# Minibinder substitutions against a DUF2846 domain-containing protein

The target is a DUF2846 domain-containing protein from Betaproteobacteria.

Target sequence: MRKSLFTGRTTRLGGAILALAILAGCTTAGQTSRAYSIAEVNPAKGIVVGTIFERAVFIPHGAYFYITSFDDKRIMLESGGGGGKPSIVNKPPQVPKGVGSTFALQLPPGKYRVTRWALDYGRRIKVSEDYKQPVEFDVIAGQVTYVGRFDANRFLEIASIRDNYAEDLPVLKLKHPTLESAEIVNRSMRIQGWWLPDATGKDILQRAGRGETCDQC

Starting binder sequence: MRRYRDRYFERKRRIRMPRPDPREVLEEDWEEVDGDKVFAYEIDVEPSSEPGYYDVTYRFRIRRR

Predicted structure:
């Protein structure tokens, strides 16, 4: 008997012993930004918004950013590649190939951290290490906060979080009508040079004499 | 002069998925080693011999301090 109600996860996540109540199948833990929906604003919670893009040459398989709360609940932002439907009506004109999505998350107030990002290559997923500094934002009850444009470059294997508030705000309100009349406060993070391990782009940029820093990647 | 050496190890899981799903795969992409969290740097996803399942290999690297 191996029914899916038993999640199959090890107990290493907190060490709690799950009672083995084997019932009908259940969904796994963890959610992506595409699973979140804001039907009604809850003033006891805060809302964070932004965009996530994956730059690709041909087929974007998916880019993911991990958001973790102080109680280790994980939420993944996803670009919408790998069979996901893109949710961004307009992508930046200077991105010749890629896919992007908006996100709007209604979350308990508190401090949140962007811990990792990943690229899906179909049969392989590459995951980043920690960024060199903490990548954090606050969720404030009753506020709507823009936290940035999360950009993953599949060719160079580098990510950034940039302030594209002016370009993103109209698309965010179009895609999230509950927020149309909201004041969205710009508190974008600014993160550059977040490489995957052994990133292809490091060799390319070093051979071009630019080192490991790429402000516009 | 000391040699720098990374330590490598793998963890394998069989995961029930009708198709490859990064959300399922990335949920368990870390291990606790000597009190520290170590995250997989590379994950391979292969169809299993059992229909509807995938064999997932998580690869970990511990860098020398």
């Amino acid at each position: 008997m191996r029914k899916s109600l038993f999640t199959g996860r090890t107990t290493r996540l907190g060490g709690a012993i799950l009672a083995l109540a084997i019932l009908a199948g259940c969904t796994t833990a963890g959610q992506t930004s595409r699973a979140y929906s804001i039907a009604e604003v809850n003033p006891a919670k805060g809302i964070v918004v932004g965009t996530i893009f994956e730059r690709a040459v041909f087929i974007p398989h998916g880019a993911y950013f991990y958001i973790t709360s102080f109680d280790d609940k994980r939420i993944m932002l996803e670009s919408g590649g790998g069979g996901g439907k893109p949710s961004i009506v307009n992508k930046p004109p200077q991105v010749p190939k890629g896919v992007g999505s908006t996100f709007a998350l209604q979350l308990p107030p508190g401090k949140y951290r962007v811990t990792r990002w990943a690229l899906d290559y179909g049969r392989r997923i590459k995951v980043s290490e920690d960024y060199k500094q903490p990548v954090e934002f606050d969720v404030i009850a009753g506020q709507v906060t823009y936290v940035g444009r999360f950009d993953a470059n599949r060719f160079l294997e580098i990510a950034s979080i940039r302030d594209n508030y002016a370009e993103d705000l109209p698309v965010l309100k179009l895609k999230h009508p509950t927020l149309e009349s909201a004041e969205i406060v710009n508190r974008s993070m600014r993160i550059q040079g977040w490489w995957l391990p052994d990133a292809t782009g490091k060799d390319i940029l070093q051979r071009a004499g630019r080192g490991e820093t790429c402000d516009q990647c | 002069m000391r040699r720098y050496r990374d330590r490598y190890f793998e963890r394998k899981r069989r995961i029930r998925m009708p198709r490859p799903d990064p959300r399922e795969v990335l949920e368990e992409d870390w291990e606790e080693v000597d009190g520290d969290k170590v995250f997989a740097y590379e994950i391979d996803v292969e169809p299993s011999s059992e229909p509807g399942y995938y064999d997932v290999t998580y690869r970990f690297r511990i860098r020398r301090r």

All structures and binding outcomes here are computed, and none has been measured.

1. Changing Val45 to Ile in the binder's second strand improves predicted binding. Both residues pair backbone to backbone with target Arg123, but isoleucine also packs against Arg123 and Ile125. Its extra carbon probably adds buried surface while preserving the strand. This candidate becomes the running best.

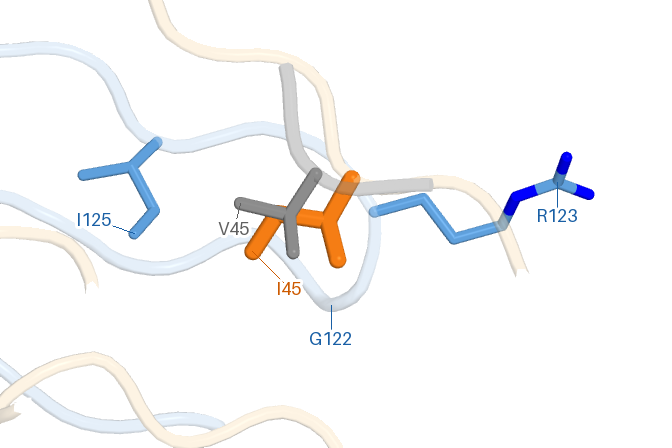
Val45 to Ile beside target Gly122, Arg123 and Ile125, with the old side chain gray, the new one orange and target residues blue. The close-ups each come from a single predicted structure, whose polar contacts are dashed; a bond that most other predictions lack is treated as absent in the text.

2. With Pro20 to Tyr, Pro22 to Gly and Tyr54 to Trp, predicted binding is stronger. Tyr20, in a binder loop, packs against and hydrogen-bonds to target Asp120, where proline only grazed Gly122. Gly22 gives up most of the first helix's packing at this position against target Tyr64, Asp120 and Ile125, and Trp54 in the third strand hardly reaches the target. The new hydrogen bond may help, but its effect is not isolated. All three substitutions are kept.

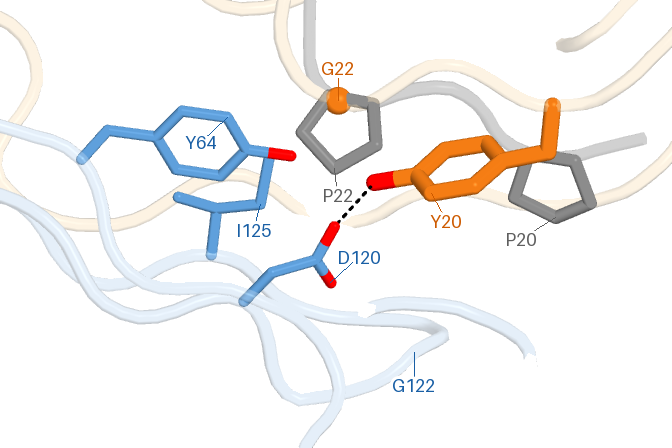
Pro22 to Gly and Pro20 to Tyr, with target Tyr64, Asp120, Gly122 and Ile125.

3. Arg23 to Glu is predicted to bind far worse. This helix arginine lay against target Thr32, Tyr64 and Met76, and with glutamate the binder cannot be placed reliably. The shorter side chain, the reversed charge or both could be responsible. Arg23 stays.

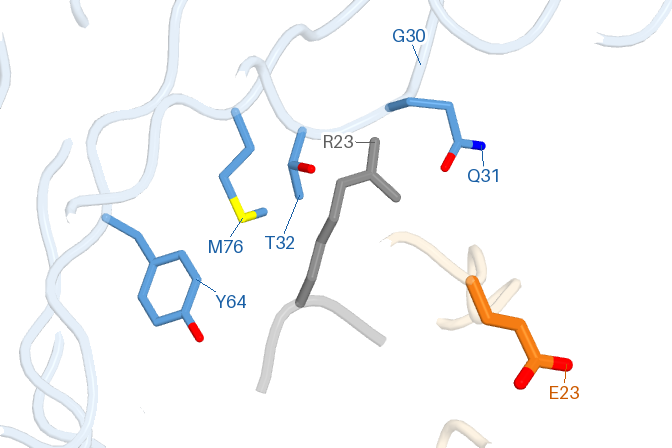
Arg23 to Glu, laid onto the earlier pose, with target Gly30, Gln31, Thr32, Tyr64 and Met76.

4. Computed binding goes up with Glu28 to Gln and Asp29 to Ala, both in the helix. Position 28 makes no lasting contact either way. Ala29 gives up a hydrogen bond to target Tyr66 and salt bridges to Arg74 and Arg116, while binder Phe39 gains packing against target Tyr66 and Val127. Those polar contacts may have been worth little once the cost of shedding water was paid. The pair joins the running best.

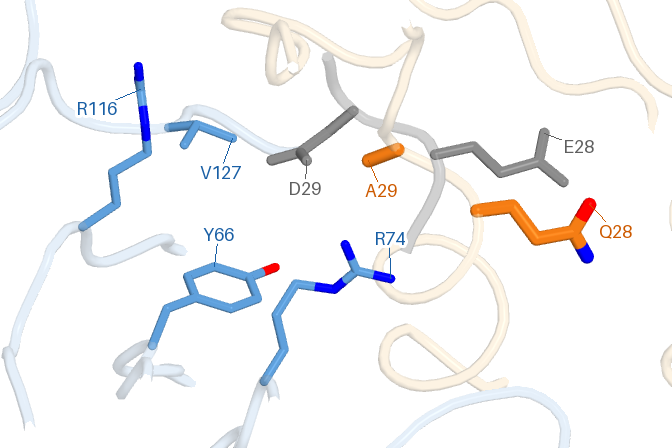
Asp29 to Ala and Glu28 to Gln, with target Tyr66, Arg74, Arg116 and Val127.

5. Tyr20 to Trp, Glu27 to Asp and Phe39 to Leu together make predicted binding much weaker. The binder shifts, and Trp20 loses the hydrogen bond and close packing with target Asp120. In the helix, Asp27 meets target Thr28 instead of Gly30 and Thr32. Leu39, in the second strand, keeps phenylalanine's partners. The lost Asp120 contact is one plausible cause, and none of the three is retained.

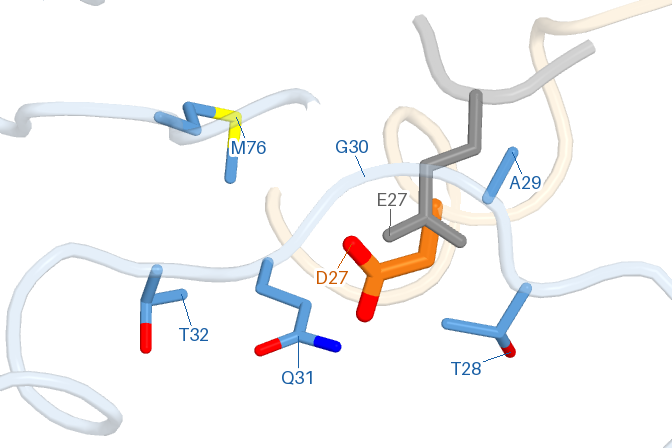
Glu27 to Asp, with target Thr28, Ala29, Gly30, Gln31, Thr32 and Met76.

6. The candidate with Phe39 to Leu and Ala40 to Ser is predicted to bind more tightly. The binder moves so that Leu39 leaves phenylalanine's site on target Tyr66, Arg116 and Val127, resting on Glu129 and making a backbone hydrogen bond to Arg116. Ser40 packs against target Glu129 and Pro197, where alanine only brushed Val127. Binder Trp30 also gains packing on target Tyr66 and a backbone hydrogen bond to Arg74, so the benefit may come from the whole rearrangement. This is the new running best.

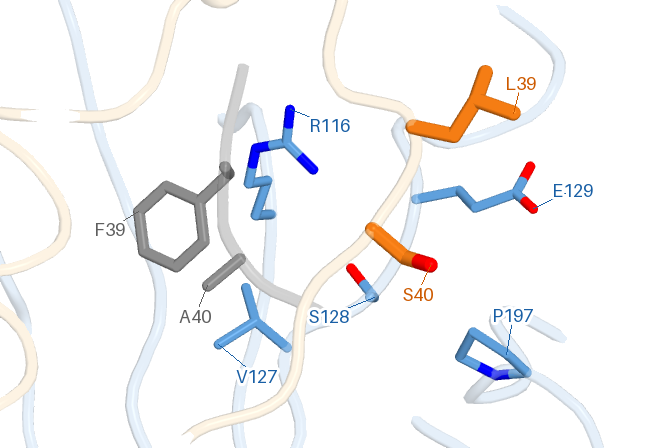
Phe39 to Leu and Ala40 to Ser, with the old binder laid onto the new pose and target Arg116, Val127, Ser128, Glu129 and Pro197.

7. Predicted binding is sharply reduced by Leu26 to Lys and Glu27 to Gln. Leu26 sat in a largely nonpolar patch formed by target Tyr64, Met76, Ala118 and Ile125. Lysine loses Ala118 and forms a salt bridge to Asp120, while the pose shifts and binder Tyr20 loses its hold on that aspartate. Gln27 keeps target Met76 and adds Gln31. A charge probably suits the patch poorly, and the pair is dropped.

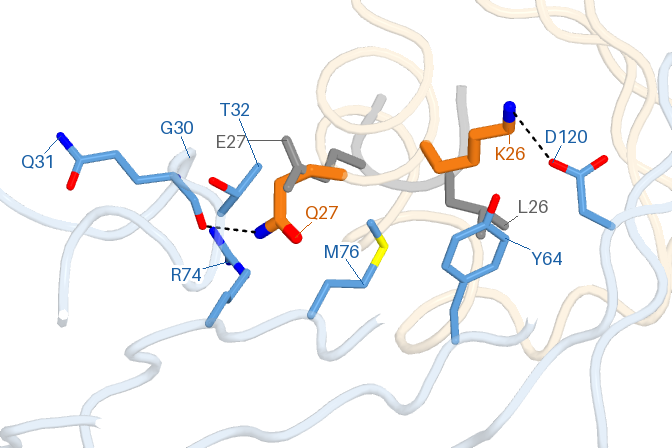
Leu26 to Lys and Glu27 to Gln, with target Gly30, Gln31, Thr32, Tyr64, Arg74, Met76 and Asp120.

8. Trp30 to Gly with Ser40 to Asp is predicted to bind far more weakly, and the modelled placement becomes uncertain. Glycine removes a helix side chain that covered target Tyr66, Thr68, Arg74, Ile75 and Met76. Aspartate puts a negative charge where serine met target Glu129. Either could be damaging, and neither is kept.

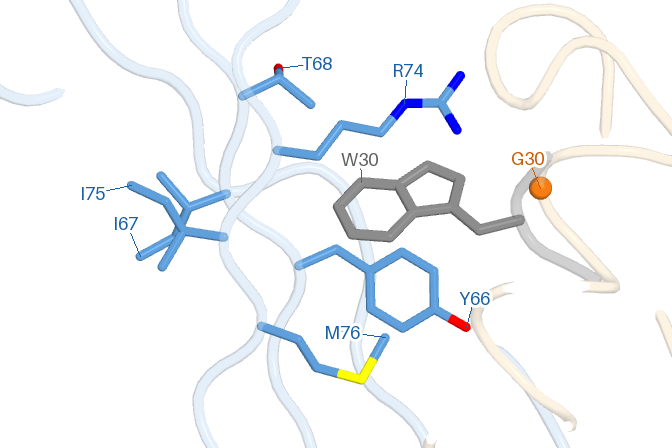
Trp30 to Gly, laid onto the earlier pose, with target Tyr66, Ile67, Thr68, Arg74, Ile75 and Met76.

9. Computed binding goes down with Glu27 to Asp and Trp30 to Phe. The shorter Asp27 only skims target Met76, which glutamate packed against. Phe30 retains target Tyr66 and Arg74 but loses Thr68, Ile75, Met76 and the backbone hydrogen bond. Both substitutions thin the helix's contact, which may explain the loss, and the running best stands.

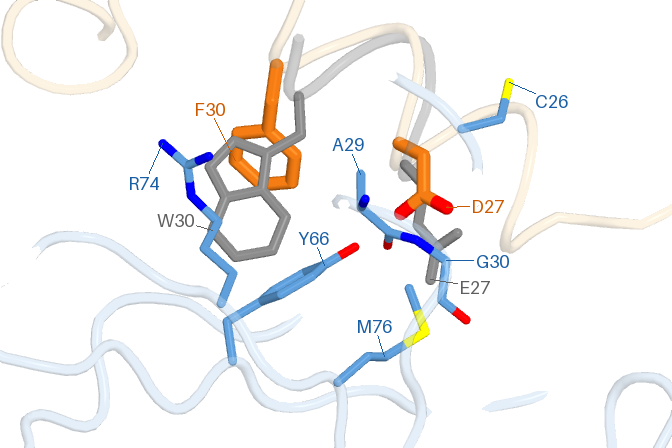
Trp30 to Phe and Glu27 to Asp, with the old binder laid onto the new pose and target Cys26, Ala29, Gly30, Tyr66, Arg74 and Met76.

10. Tyr20 to Ile and Leu39 to Phe give weaker predicted binding. Isoleucine has no hydroxyl to offer target Asp120 and only grazes Gly122 and Arg123. Phe39 makes the same contacts as leucine, so suspicion falls mainly on position 20. The pair is set aside.

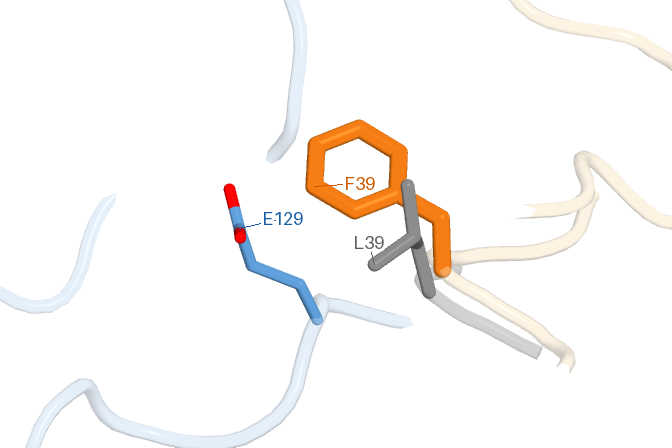
Leu39 to Phe beside target Glu129.

11. With Gly35 to Gln and Ile45 to Tyr, predicted binding is essentially unchanged. Gln35, in a loop, hydrogen-bonds to target Arg116. Tyr45 keeps isoleucine's contacts, adds packing on target Asp120 and Gly122, and hydrogen-bonds to Asp120. Meanwhile, binder Arg23 loses target Tyr64 and binder Glu27 loses target Met76, possibly cancelling the gains. Neither substitution is adopted.

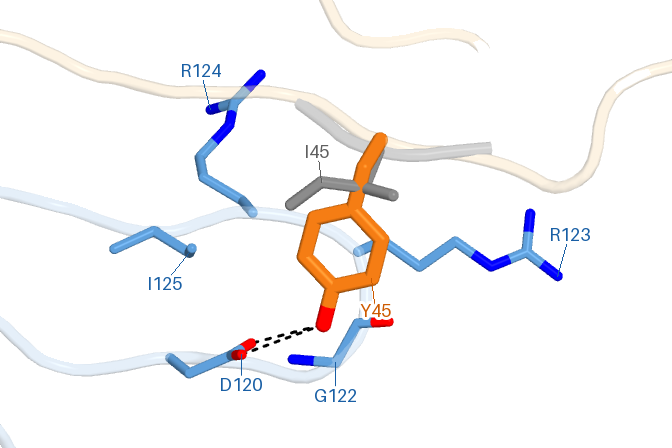
Ile45 to Tyr, with the old binder laid onto the new pose and target Asp120, Gly122, Arg123, Arg124 and Ile125.

12. The combination of Trp30 to Phe, Leu39 to Ile and Pro47 to Gln is predicted to bind much worse. Phe30 again reaches only target Tyr66 and Arg74. Ile39 keeps the backbone bond to target Arg116, but both it and binder Ser40 lose target Glu129. Gln47 gives up only a faint touch on target Arg123 at the end of the second strand. Reduced packing at two sites is the likely cost, and the candidate is discarded.

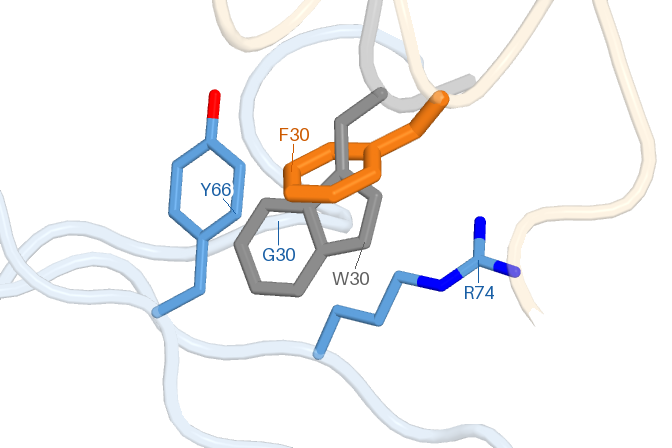
Trp30 to Phe, with the old binder laid onto the new pose and target Gly30, Tyr66 and Arg74.

13. Ile43 to Trp greatly reduces predicted binding. Ile43 pairs backbone to backbone with target Ile125, and no dependable pose emerges with tryptophan. The bulky ring may not fit where the two strands meet, so Ile43 remains.

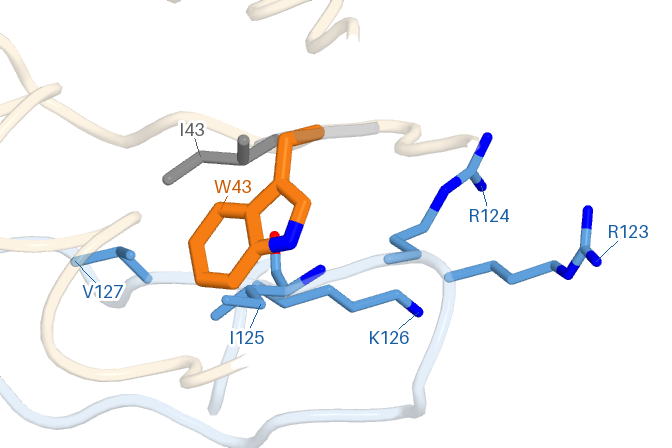
Ile43 to Trp, laid onto the earlier pose, with target Arg123, Arg124, Ile125, Lys126 and Val127.

14. Predicted binding is weaker with Glu27 to Arg, Leu39 to Ile and Pro47 to Arg. Arg27 loses close packing on target Met76, Ile39 keeps leucine's contacts, and Arg47 finds no stable partner. Added positive charge may be unwelcome on this arginine-rich target surface, but the contacts do not settle the cause. The running best is retained.

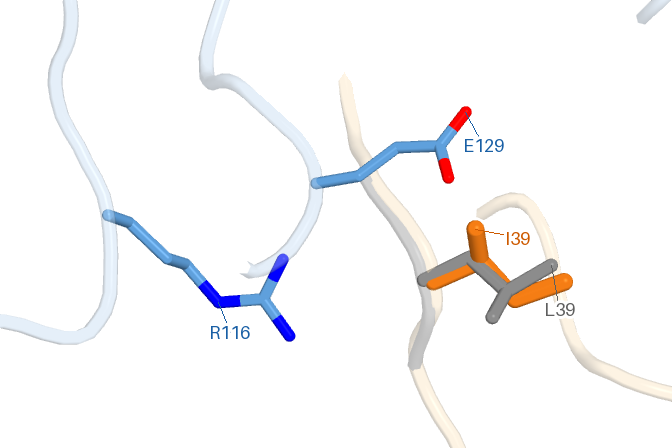
Leu39 to Ile, with the old binder laid onto the new pose and target Arg116 and Glu129.

15. Trp30 to Phe alone makes computed binding go down steeply. The smaller ring loses target Thr68, Ile75 and Met76, and the backbone bond to Arg74 disappears. Binder Arg23 and Tyr41 also lose hydrogen bonds to target Tyr64 and Tyr66, respectively. Tryptophan's broad ring therefore seems to seat the surrounding interface, and it stays. The contacts do not explain why candidate 9, which also carried Asp27, suffered less.

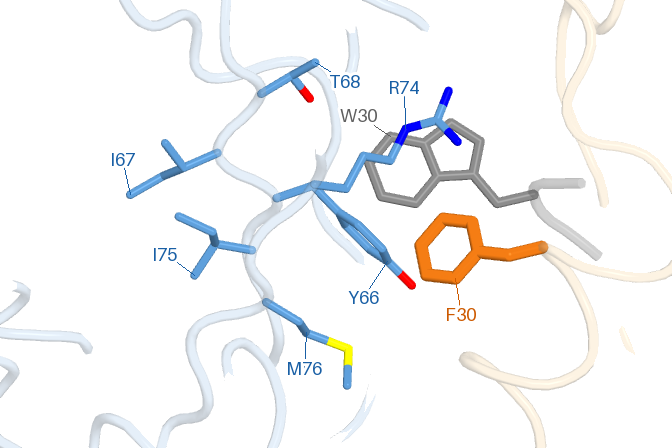
Trp30 to Phe, with target Tyr66, Ile67, Thr68, Arg74, Ile75 and Met76.

16. Tyr41 to Asp with Arg61 to Thr is predicted to bind more weakly. In the second strand, Asp41 gains a salt bridge to target Arg116 but loses tyrosine's packing and hydrogen bond with Tyr66, along with the backbone pairing to Val127. In the third strand, Thr61 loses the salt bridge to target Glu129. The new charge pairing apparently cannot repay these losses, and both substitutions are left out.

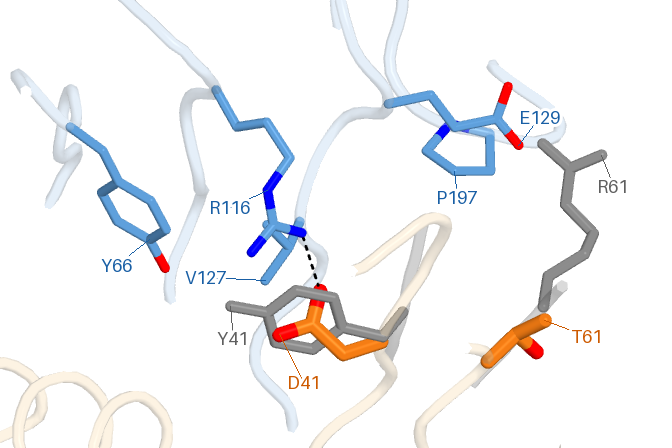
Tyr41 to Asp and Arg61 to Thr, with target Tyr66, Arg116, Val127, Glu129 and Pro197.

17. Arg59 to Gln leaves predicted binding about the same. It removes a third-strand positive charge near target Arg124 and makes no lasting contact in return. Any repulsion was probably mild, and Arg59 is kept.

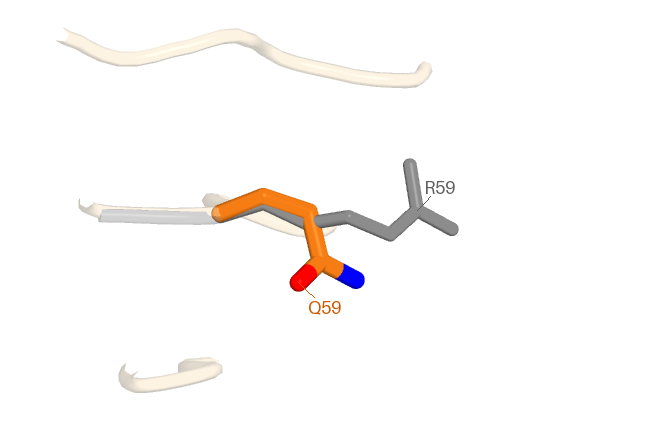
Arg59 to Gln, with the old binder laid onto the new pose and no target residue near enough to draw.

The overall best is candidate 6, which has a confidently modelled interface and is predicted to bind far better than the starting design. It carries Tyr20, Gly22, Gln28, Ala29, Leu39, Ser40, Ile45 and Trp54.

Final binder sequence: MRRYRDRYFERKRRIRMPRYDGREVLEQAWEEVDGDKVLSYEIDIEPSSEPGYWDVTYRFRIRRR

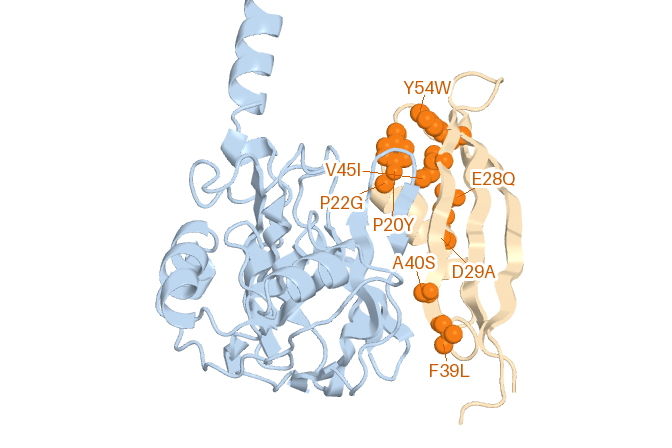
The final complex, with the target pale blue, the binder pale orange and side chains that differ from the start as orange spheres.

The predictions favor a binder that pairs a strand with target Arg123 to Val127 and lays a helix across target Tyr64, Tyr66 and Met76. Single substitutions give the clearest guidance: the binder does best with tryptophan at 30, isoleucine rather than valine at 45, isoleucine rather than bulky tryptophan at 43, and arginine rather than glutamate at 23. In the final model, that arginine forms a salt bridge with target Glu78.

Grouped substitutions suggest, less firmly, a nonpolar leucine at binder position 26, tyrosine at 20 to reach target Asp120, tyrosine at 41 to meet target Tyr66, and leucine and serine at 39 and 40 beside target Glu129. The predictions argue against shrinking the aromatic contacts or trading packing for salt bridges, since extra polar contacts do not reliably improve computed binding.